Biochemist: The target is UPF0102 protein AMJ68_01540, from Pseudomonadota.

Target sequence: MPAKHLQSGREAEDHARRYLARRGLKLVTRNYRSPYGEIDLIMRERDMLVFVEVRFRQNTEFGLAAETVGPRKQARLRATAEHYLMNTKGASDKPCRFDVVALAGDPTNGSINWYPDAF

Starting binder: MSDERRERFEAVKEAFKLVRRFLRERAREARRELEEAKDGGEDGEAVEELLEQLLEYLYLKFEVRRAMWRFEEEQRRRERRR

Folding the sequences together gives this model.
């Protein structure tokens, strides 16, 4: 059985994916792994690749600071994104960006904030 | 758009491409050095320093890519205003 925090993370990830899909992004892949880390969602908005970090917090009263992705995590996400770009045919010249999707309260029914081009 | 503005736009795009290519090559070099150090059994401090170098080049590469996209998007917005 997955631990409770792993189940909540998968639920939040699915919620973020559906939220972005309703706003016109298309799923390319999820849980992309590299030697440097993992990207929760890789989406596409027209020609742009969108690398998405999904963050979930049950305590909404401290939410603003939690939406910030720290420098070490940002570096790991960039290295993993680069790994994807180098190992995916036709991707290395595509424009790309990093988004954060922050969910609070309930992973499936709580608030959701989308921060395009967060870092 | 005047011919002079188009020429400047293309020159800036070419400058971005050159810097991006340079950073890509530096990142590839850093990755090779990192892999060689790991395979050669270098100590953890040496390996961490090489990883930091790789990550710095990747940071710069992504920042240049981001700047290039914003520059191109600004030009598209100017062309759509009528």
């Amino acid at each position: 059985m997955p631990a409770k925090h792993l189940q909540s993370g998968r639920e939040a990830e699915d919620h973020a994916r559906r939220y972005l899909a309703r706003r016109g992004l298309k799923l390319v892949t999820r849980n992309y792994r590299s030697p440097y880390g993992e990207i929760d969602l890789i989406m596409r908005e027209r020609d742009m690749l969108v690398f998405v970090e999904v963050r979930f917090r049950q305590n909404t009263e401290f939410g603003l600071a939690a939406e910030t992705v720290g420098p070490r995590k940002q570096a790991r996400l960039r290295a993993t994104a680069e790994h994807y770009l180098m190992n995916t045919k036709g991707a290395s010249d595509k424009p790309c960006r990093f988004d954060v999707v922050a969910l609070a309260g309930d992973p499936t029914n709580g608030s959701i904030n989308w921060y395009p081009d967060a870092f | 758009m005047s011919d002079e503005r188009r020429e400047r736009f293309e020159a800036v795009k070419e400058a971005f491409k050159l810097v991006r290519r340079f950073l890509r090559e530096r990142a590839r070099e850093a990755r090779r050095e990192l892999e060689e150090a790991k395979d050669g059994g270098e100590d953890g401090e040496a390996v961490e320093e090489l990883l930091e170098q790789l990550l710095e080049y990747l940071y710069l590469k992504f920042e240049v890519r981001r700047a290039m996209w914003r520059f191109e998007e600004e030009q598209r917005r100017r062309e759509r205003r009528r």

Structural biologist: All the structures and binding effects here come from computation rather than measurement.

Biochemist: What does the binder mutation F62→W do?

Structural biologist: It is expected to hurt. F62, on the binder's second helix, nestles among target R78, A81, E82, L85, C96 and F98. Tryptophan keeps most of these, reaching target F51 but losing E82. Salt bridging and hydrogen bonding are gained elsewhere, yet the double ring may be too bulky for this pocket. The starting design remains the current lead.

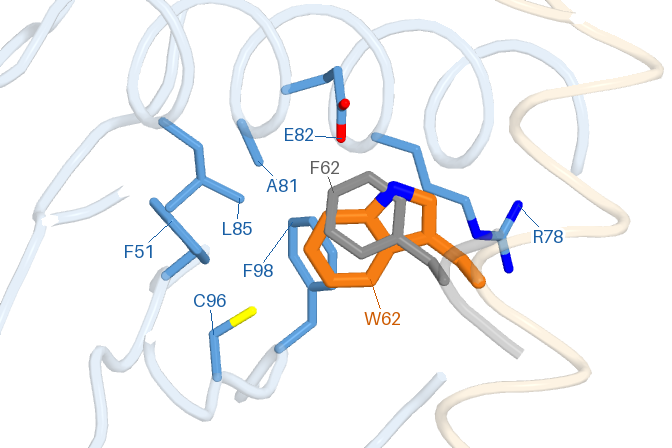
F62→W among target F51, R78, A81, E82, L85, C96 and F98, with the old side chain gray, the new one orange and target residues blue. In every panel, a dashed line is a polar contact in that particular model; the description keeps to bonds found in a majority of the models.

Biochemist: How about R31→S + L58→P + W69→F?

Structural biologist: Predicted affinity falls steeply, and the binder has no reliable placement. In the current lead, R31 on the first helix hydrogen-bonds to target Y36, while on the second, L58 lies against target A79 and E82, and W69 against M48 and P95. A helix-breaking proline is my main suspect, though any of the three could contribute.

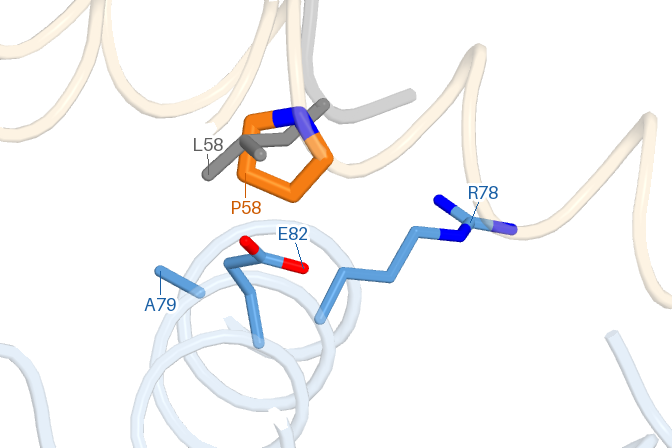
L58→P beside target R78, A79 and E82.

Biochemist: And L51→Q + K61→R?

Structural biologist: This mutant underperforms badly in silico, again without a dependable docking position. Both sites are on the second helix, where L51 rests on target Y36 and K61 forms a salt bridge with target E82. Arginine preserves the charge, whereas glutamine puts a polar group where leucine covers an aromatic ring. That may be the costlier change, but they aren't separated.

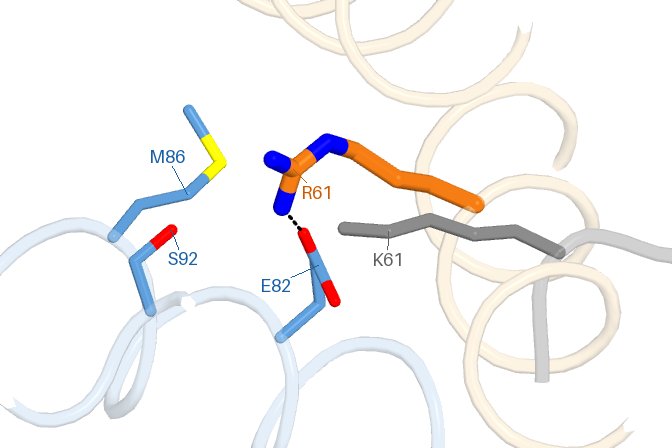
K61→R near target E82, M86 and S92.

Biochemist: What happens with K61→I + W69→V?

Structural biologist: The pair is predicted to improve binding and becomes the current lead. Isoleucine gives up the salt bridge and only grazes target E82; valine keeps target M48 but loses P95. Meanwhile binder R24, on the first helix, bridges to E82, leans on target M86 and hydrogen-bonds to the backbone of target S92. Those gains may outweigh the losses.

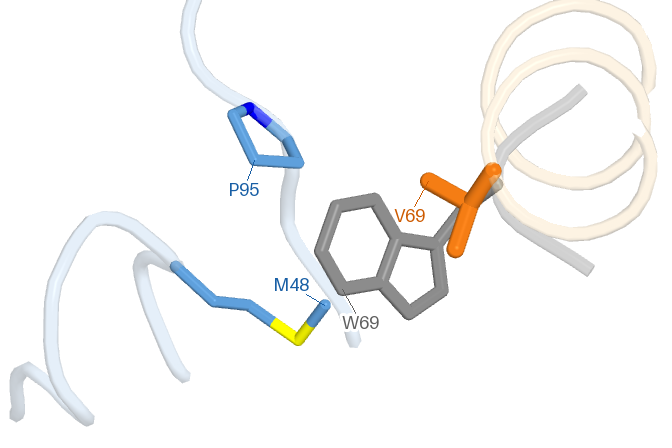
W69→V with target M48 and P95.

Biochemist: What about L34→I + R66→G?

Structural biologist: It is far inferior by the score, with no trustworthy model of the complex. L34, on the first helix, only brushes target Y36, but R66, on the second, forms a salt bridge with target D117. Glycine removes that side chain and tends to destabilize helices, which makes it the likelier cause.

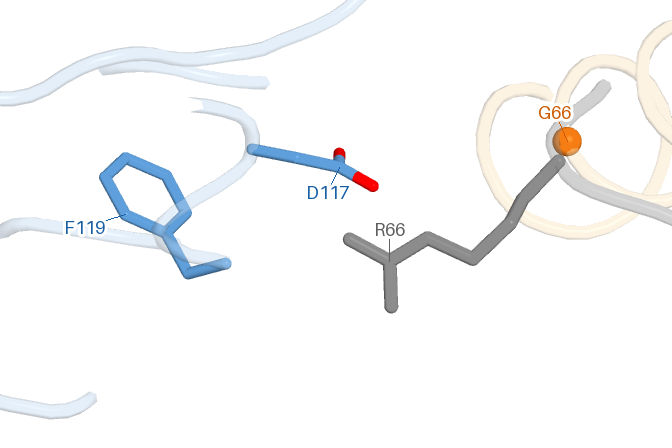
R66→G near target D117 and F119.

Biochemist: And F62→Y by itself?

Structural biologist: It is expected to hurt greatly. Phenylalanine fills the pocket around target A81, L85, C96 and F98, whereas with tyrosine the binder's position is too uncertain to read contacts. Perhaps this version of the binder cannot accommodate the extra hydroxyl in such nonpolar surroundings.

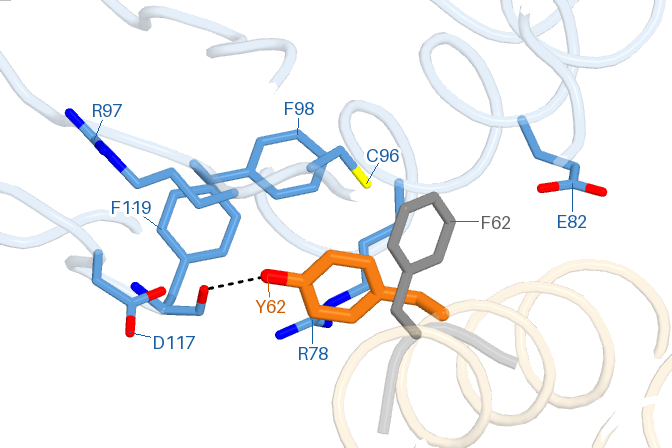
F62→Y with target R78, E82, C96, R97, F98, D117 and F119.

Biochemist: Where does Y59→A + E73→Q take us?

Structural biologist: Predicted affinity rises, so both mutations go forward. On the second helix, alanine still touches target R78, as tyrosine does. E73 has no steady partner, but Q73 hydrogen-bonds to target D47 and meets P95; a neutral amide plausibly suits that acidic neighbor better. The binder also shifts: its E52 pairs with target R72, and its L55 reaches target Y36 and R76. In exchange, binder R20 loses target D93, and binder R24 loses E82 and M86. Neither mutation can take sole credit.

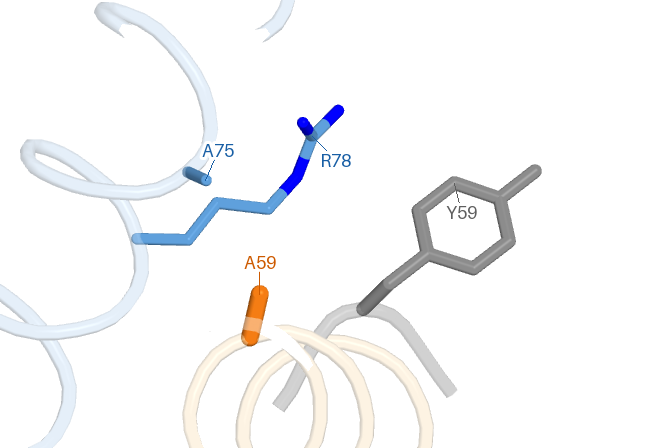
Y59→A beside target A75 and R78.

Biochemist: What does I61→Q do?

Structural biologist: Predicted affinity is essentially unchanged, and we keep isoleucine. Both side chains lie against target E82, and glutamine adds a hydrogen bond to it. That bond may only repay the cost of taking the polar groups out of water.

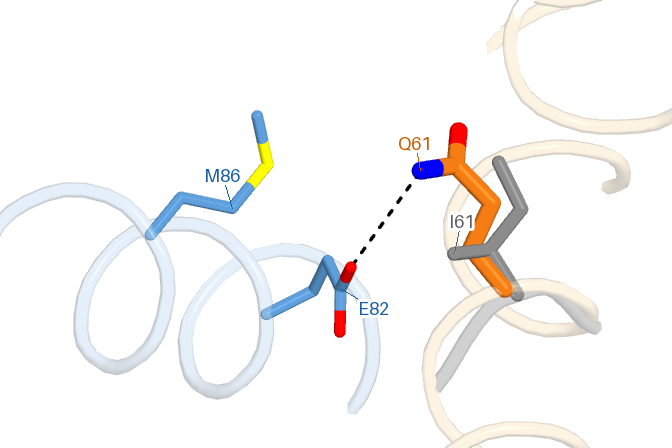
I61→Q near target E82 and M86.

Biochemist: How does R21→A + R28→M + L54→T fare?

Structural biologist: It underperforms in silico. Positions 21 and 28, on the first helix, have no steady target contact before or after. On the second, threonine still touches target Y36 in place of leucine, but binder R31 loses its hydrogen bond to that tyrosine. Binder R65 gains contact with target S92, so I suspect the problem is a poorer grip on Y36.

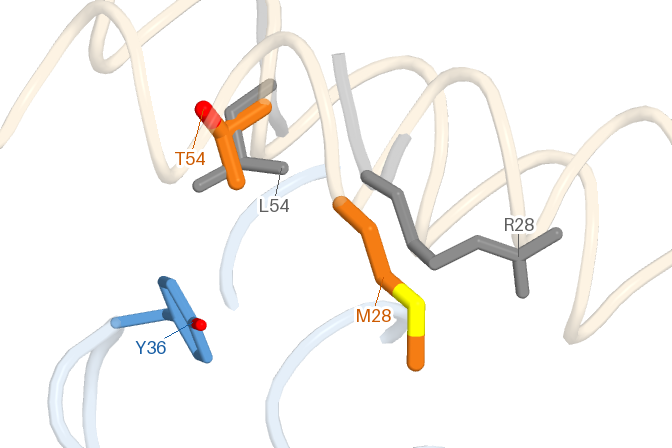
L54→T and R28→M with target Y36.

Biochemist: And L58→I + A59→L?

Structural biologist: They come out about level by the score and aren't kept. L58 touches target Y36 and A79; isoleucine touches R78, A79 and E82 instead. Position 59 stays on target R78. The binder shifts, restoring its R20 and R24 contacts while losing target R72 and the contact between its L55 and target Y36. The exchanges seem to cancel.

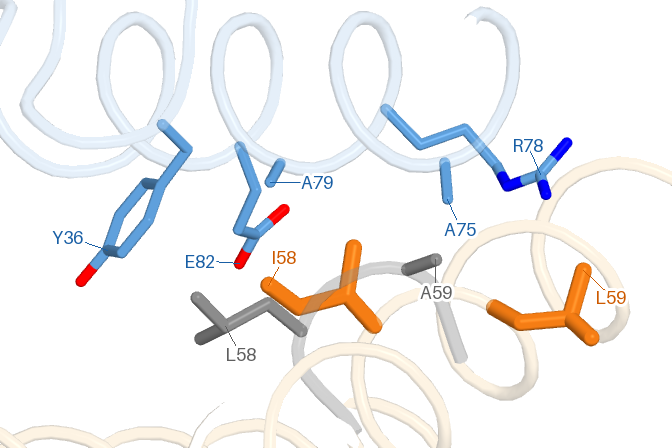
L58→I and A59→L with target Y36, A75, R78, A79 and E82.

Biochemist: What about A59→D + R65→H?

Structural biologist: This is predicted to impair binding severely. Aspartate does form a salt bridge with target R78. But R65, on the second helix, bridges to target E82 and lies on L85, while the shorter, mostly neutral histidine touches L85 and C96 without that bridge. Binder L55 and L58 also leave target Y36, although binder R20 and R24 regain partners. The new charge pairs apparently don't cover the losses.

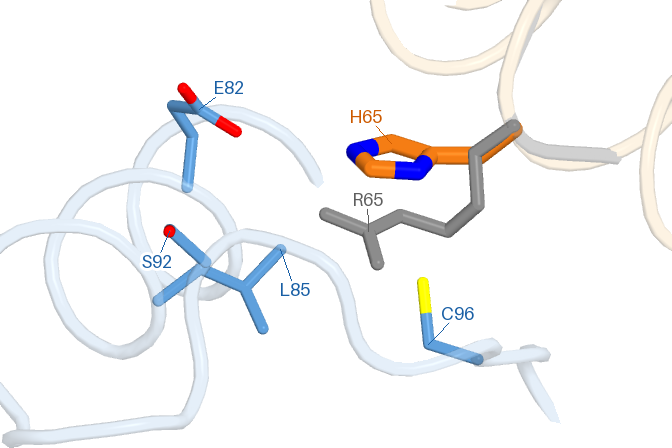
R65→H, with the old binder laid onto the new pose, near target E82, L85, S92 and C96.

Biochemist: What is the effect of M68→R?

Structural biologist: It outperforms the current lead in silico and replaces it. Methionine at this second-helix position has no steady partner, whereas arginine forms a salt bridge with D93 in a target loop. Binder R65 also settles against neighboring target S92. This mutation stands alone, so the gain is its own, probably through that long, positive side chain reaching the acid.

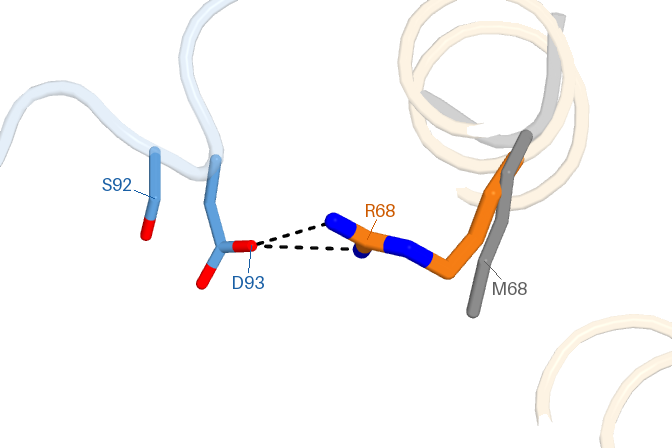
M68→R beside target S92 and D93.

Biochemist: How about L54→M + A59→Y?

Structural biologist: Predicted affinity drops sharply. Methionine contacts target Y36 more fully than leucine now does, and tyrosine stays on target R78. However, the binder shifts: its R20 and R24 regain partners, but its R31 loses Y36, and its L55 loses Y36 and target R76. The large ring may disfavor the current lead's seating, though leucine at 59 accompanies a similar shift without harm, so the shift isn't a full explanation.

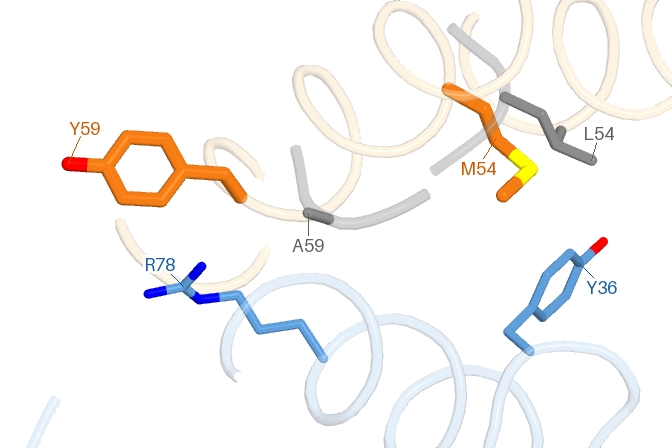
A59→Y and L54→M with target Y36 and R78.

Biochemist: What does F62→W do in the current lead?

Structural biologist: It is expected to hurt a great deal. Tryptophan again reaches target F51, now giving up both E82 and L85. Binder A59 and E63 come off target R78, and binder R66 off target C96, despite new salt bridges from binder R24 and R66. As before, the ring looks too large to seat well.

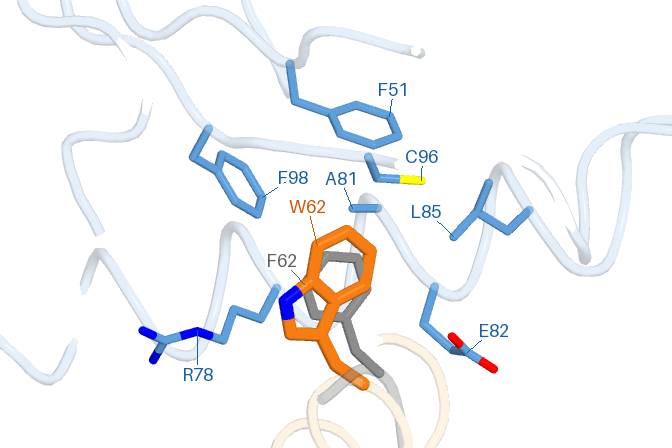
F62→W among target F51, R78, A81, E82, L85, C96 and F98.

Biochemist: And I61→Q + E63→I + R66→M?

Structural biologist: The mutant is inferior by the score. Position 61 stays against target E82. Isoleucine at 63, on the second helix, still touches target R78 but cannot make glutamate's salt bridge. Methionine keeps R66's contact with target C96 and removes a positive charge close to R78. Since I61→Q alone is neutral earlier, I suspect the lost bridge, though position 66 may contribute.

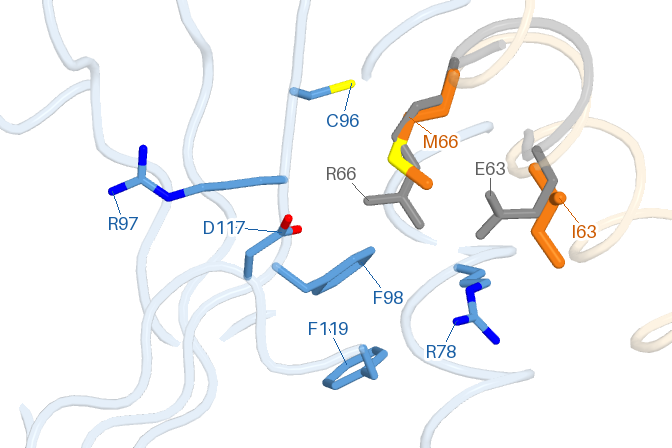
R66→M and E63→I with target R78, C96, R97, F98, D117 and F119.

Biochemist: What happens with R24→F + L55→V + F62→Y?

Structural biologist: Together they are predicted to improve binding, and all three are carried forward. R24 has no steady partner in the preceding design, while phenylalanine finds a nonpolar one in target M86. Valine keeps leucine's contacts with target Y36 and R76 and adds A75. Tyrosine holds the pocket contacts except target E82. Binder L51 also meets Y36, binder A59 meets A75, and binder R66 hydrogen-bonds to the backbone of target C96, no longer crowding R78. Given tyrosine's earlier result alone, its fit probably depends on the surrounding residues, and it may be merely tolerated.

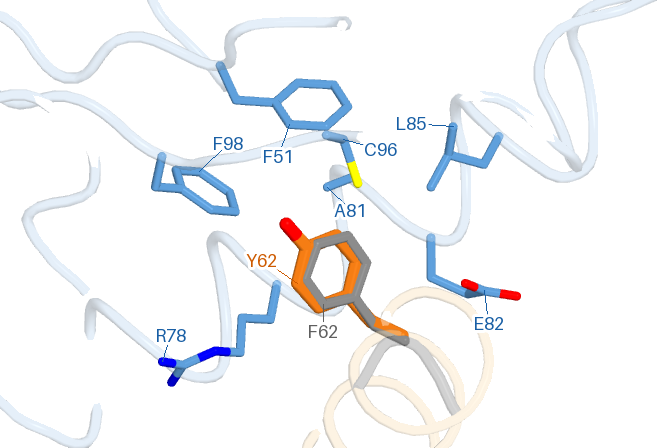
F62→Y among target F51, R78, A81, E82, L85, C96 and F98.

Biochemist: How about E14→Q + I61→Q?

Structural biologist: Predicted affinity hardly moves, so the current lead stands. Position 14, on the first helix, has no steady target contact either way, and glutamine at 61 rests on target E82 as isoleucine does. Binder F24 loses target M86, which hints that this contact is dispensable.

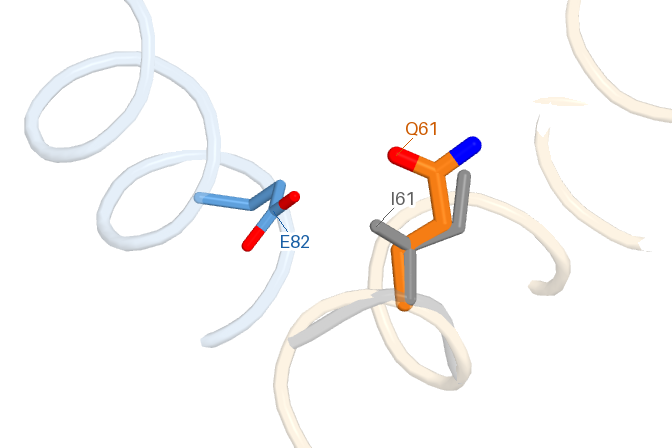
I61→Q beside target E82.

Biochemist: And V55→M?

Structural biologist: It underperforms in silico. Methionine keeps target Y36 and R76 but trades A75 for A79, and binder A59 loses A75 too. Compact valine may let the second helix sit closer than the long methionine does.

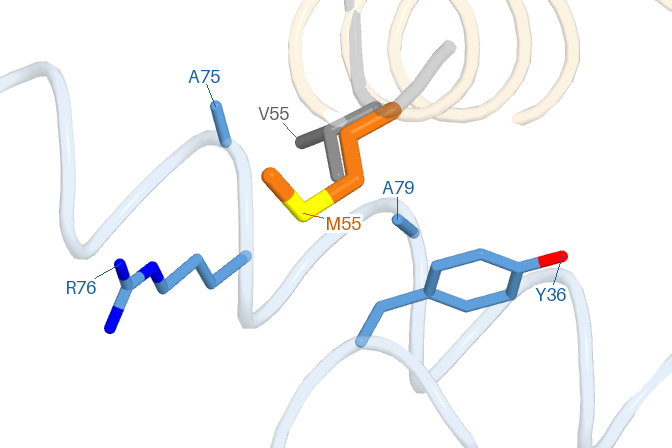
V55→M with target Y36, A75, R76 and A79.

Biochemist: Which design is best overall?

Structural biologist: The one carrying R24→F + L55→V + Y59→A + K61→I + F62→Y + M68→R + W69→V + E73→Q. It is far superior to the start by the score, and its interface is modelled with confidence.

Final binder: MSDERRERFEAVKEAFKLVRRFLFERAREARRELEEAKDGGEDGEAVEELLEQLVEYLALIYEVRRARVRFEQEQRRRERRR

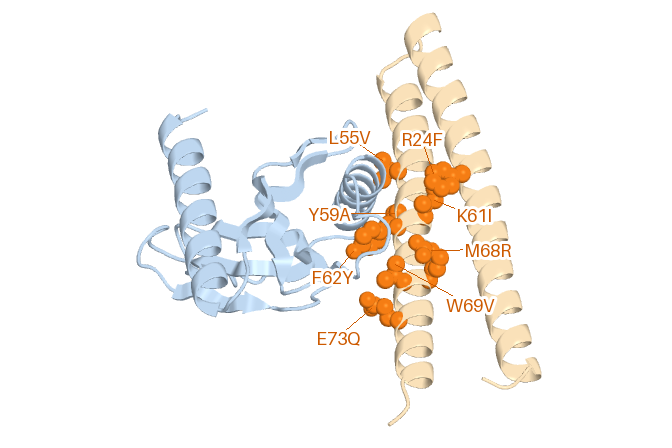
The final complex, with the target pale blue, the binder pale orange and side chains that differ from the start as orange spheres.

Biochemist: So what does this target want from a binder?

Structural biologist: The predictions favor an intact second helix carrying most of the interface. At its center, position 62 places a single aromatic ring against target R78, A81, L85, C96 and F98: phenylalanine, or tyrosine in a suitable setting. Nonpolar binder residues 51, 54, 55 and 58 surround target Y36, with a hydrogen bond from binder R31. The best design has compact valine at 55 and alanine at 59, both against target A75.

Around that core, the predictions favor complementary charges, pairing binder E52, E63, R65, R66 and R68 with target R72, R78, E82, D117 and D93 respectively. Of these, only R68's benefit is shown in isolation. Position 61 accepts isoleucine or glutamine, and valine at 69 and glutamine at 73 suit the area around target P95.

They argue against tryptophan at 62 and methionine at 55. Less certainly, because these changes come in combinations, they disfavor proline or glycine within the binding helix, polar replacements for the leucines on target Y36, and giving up the salt bridges at binder positions 63 and 65.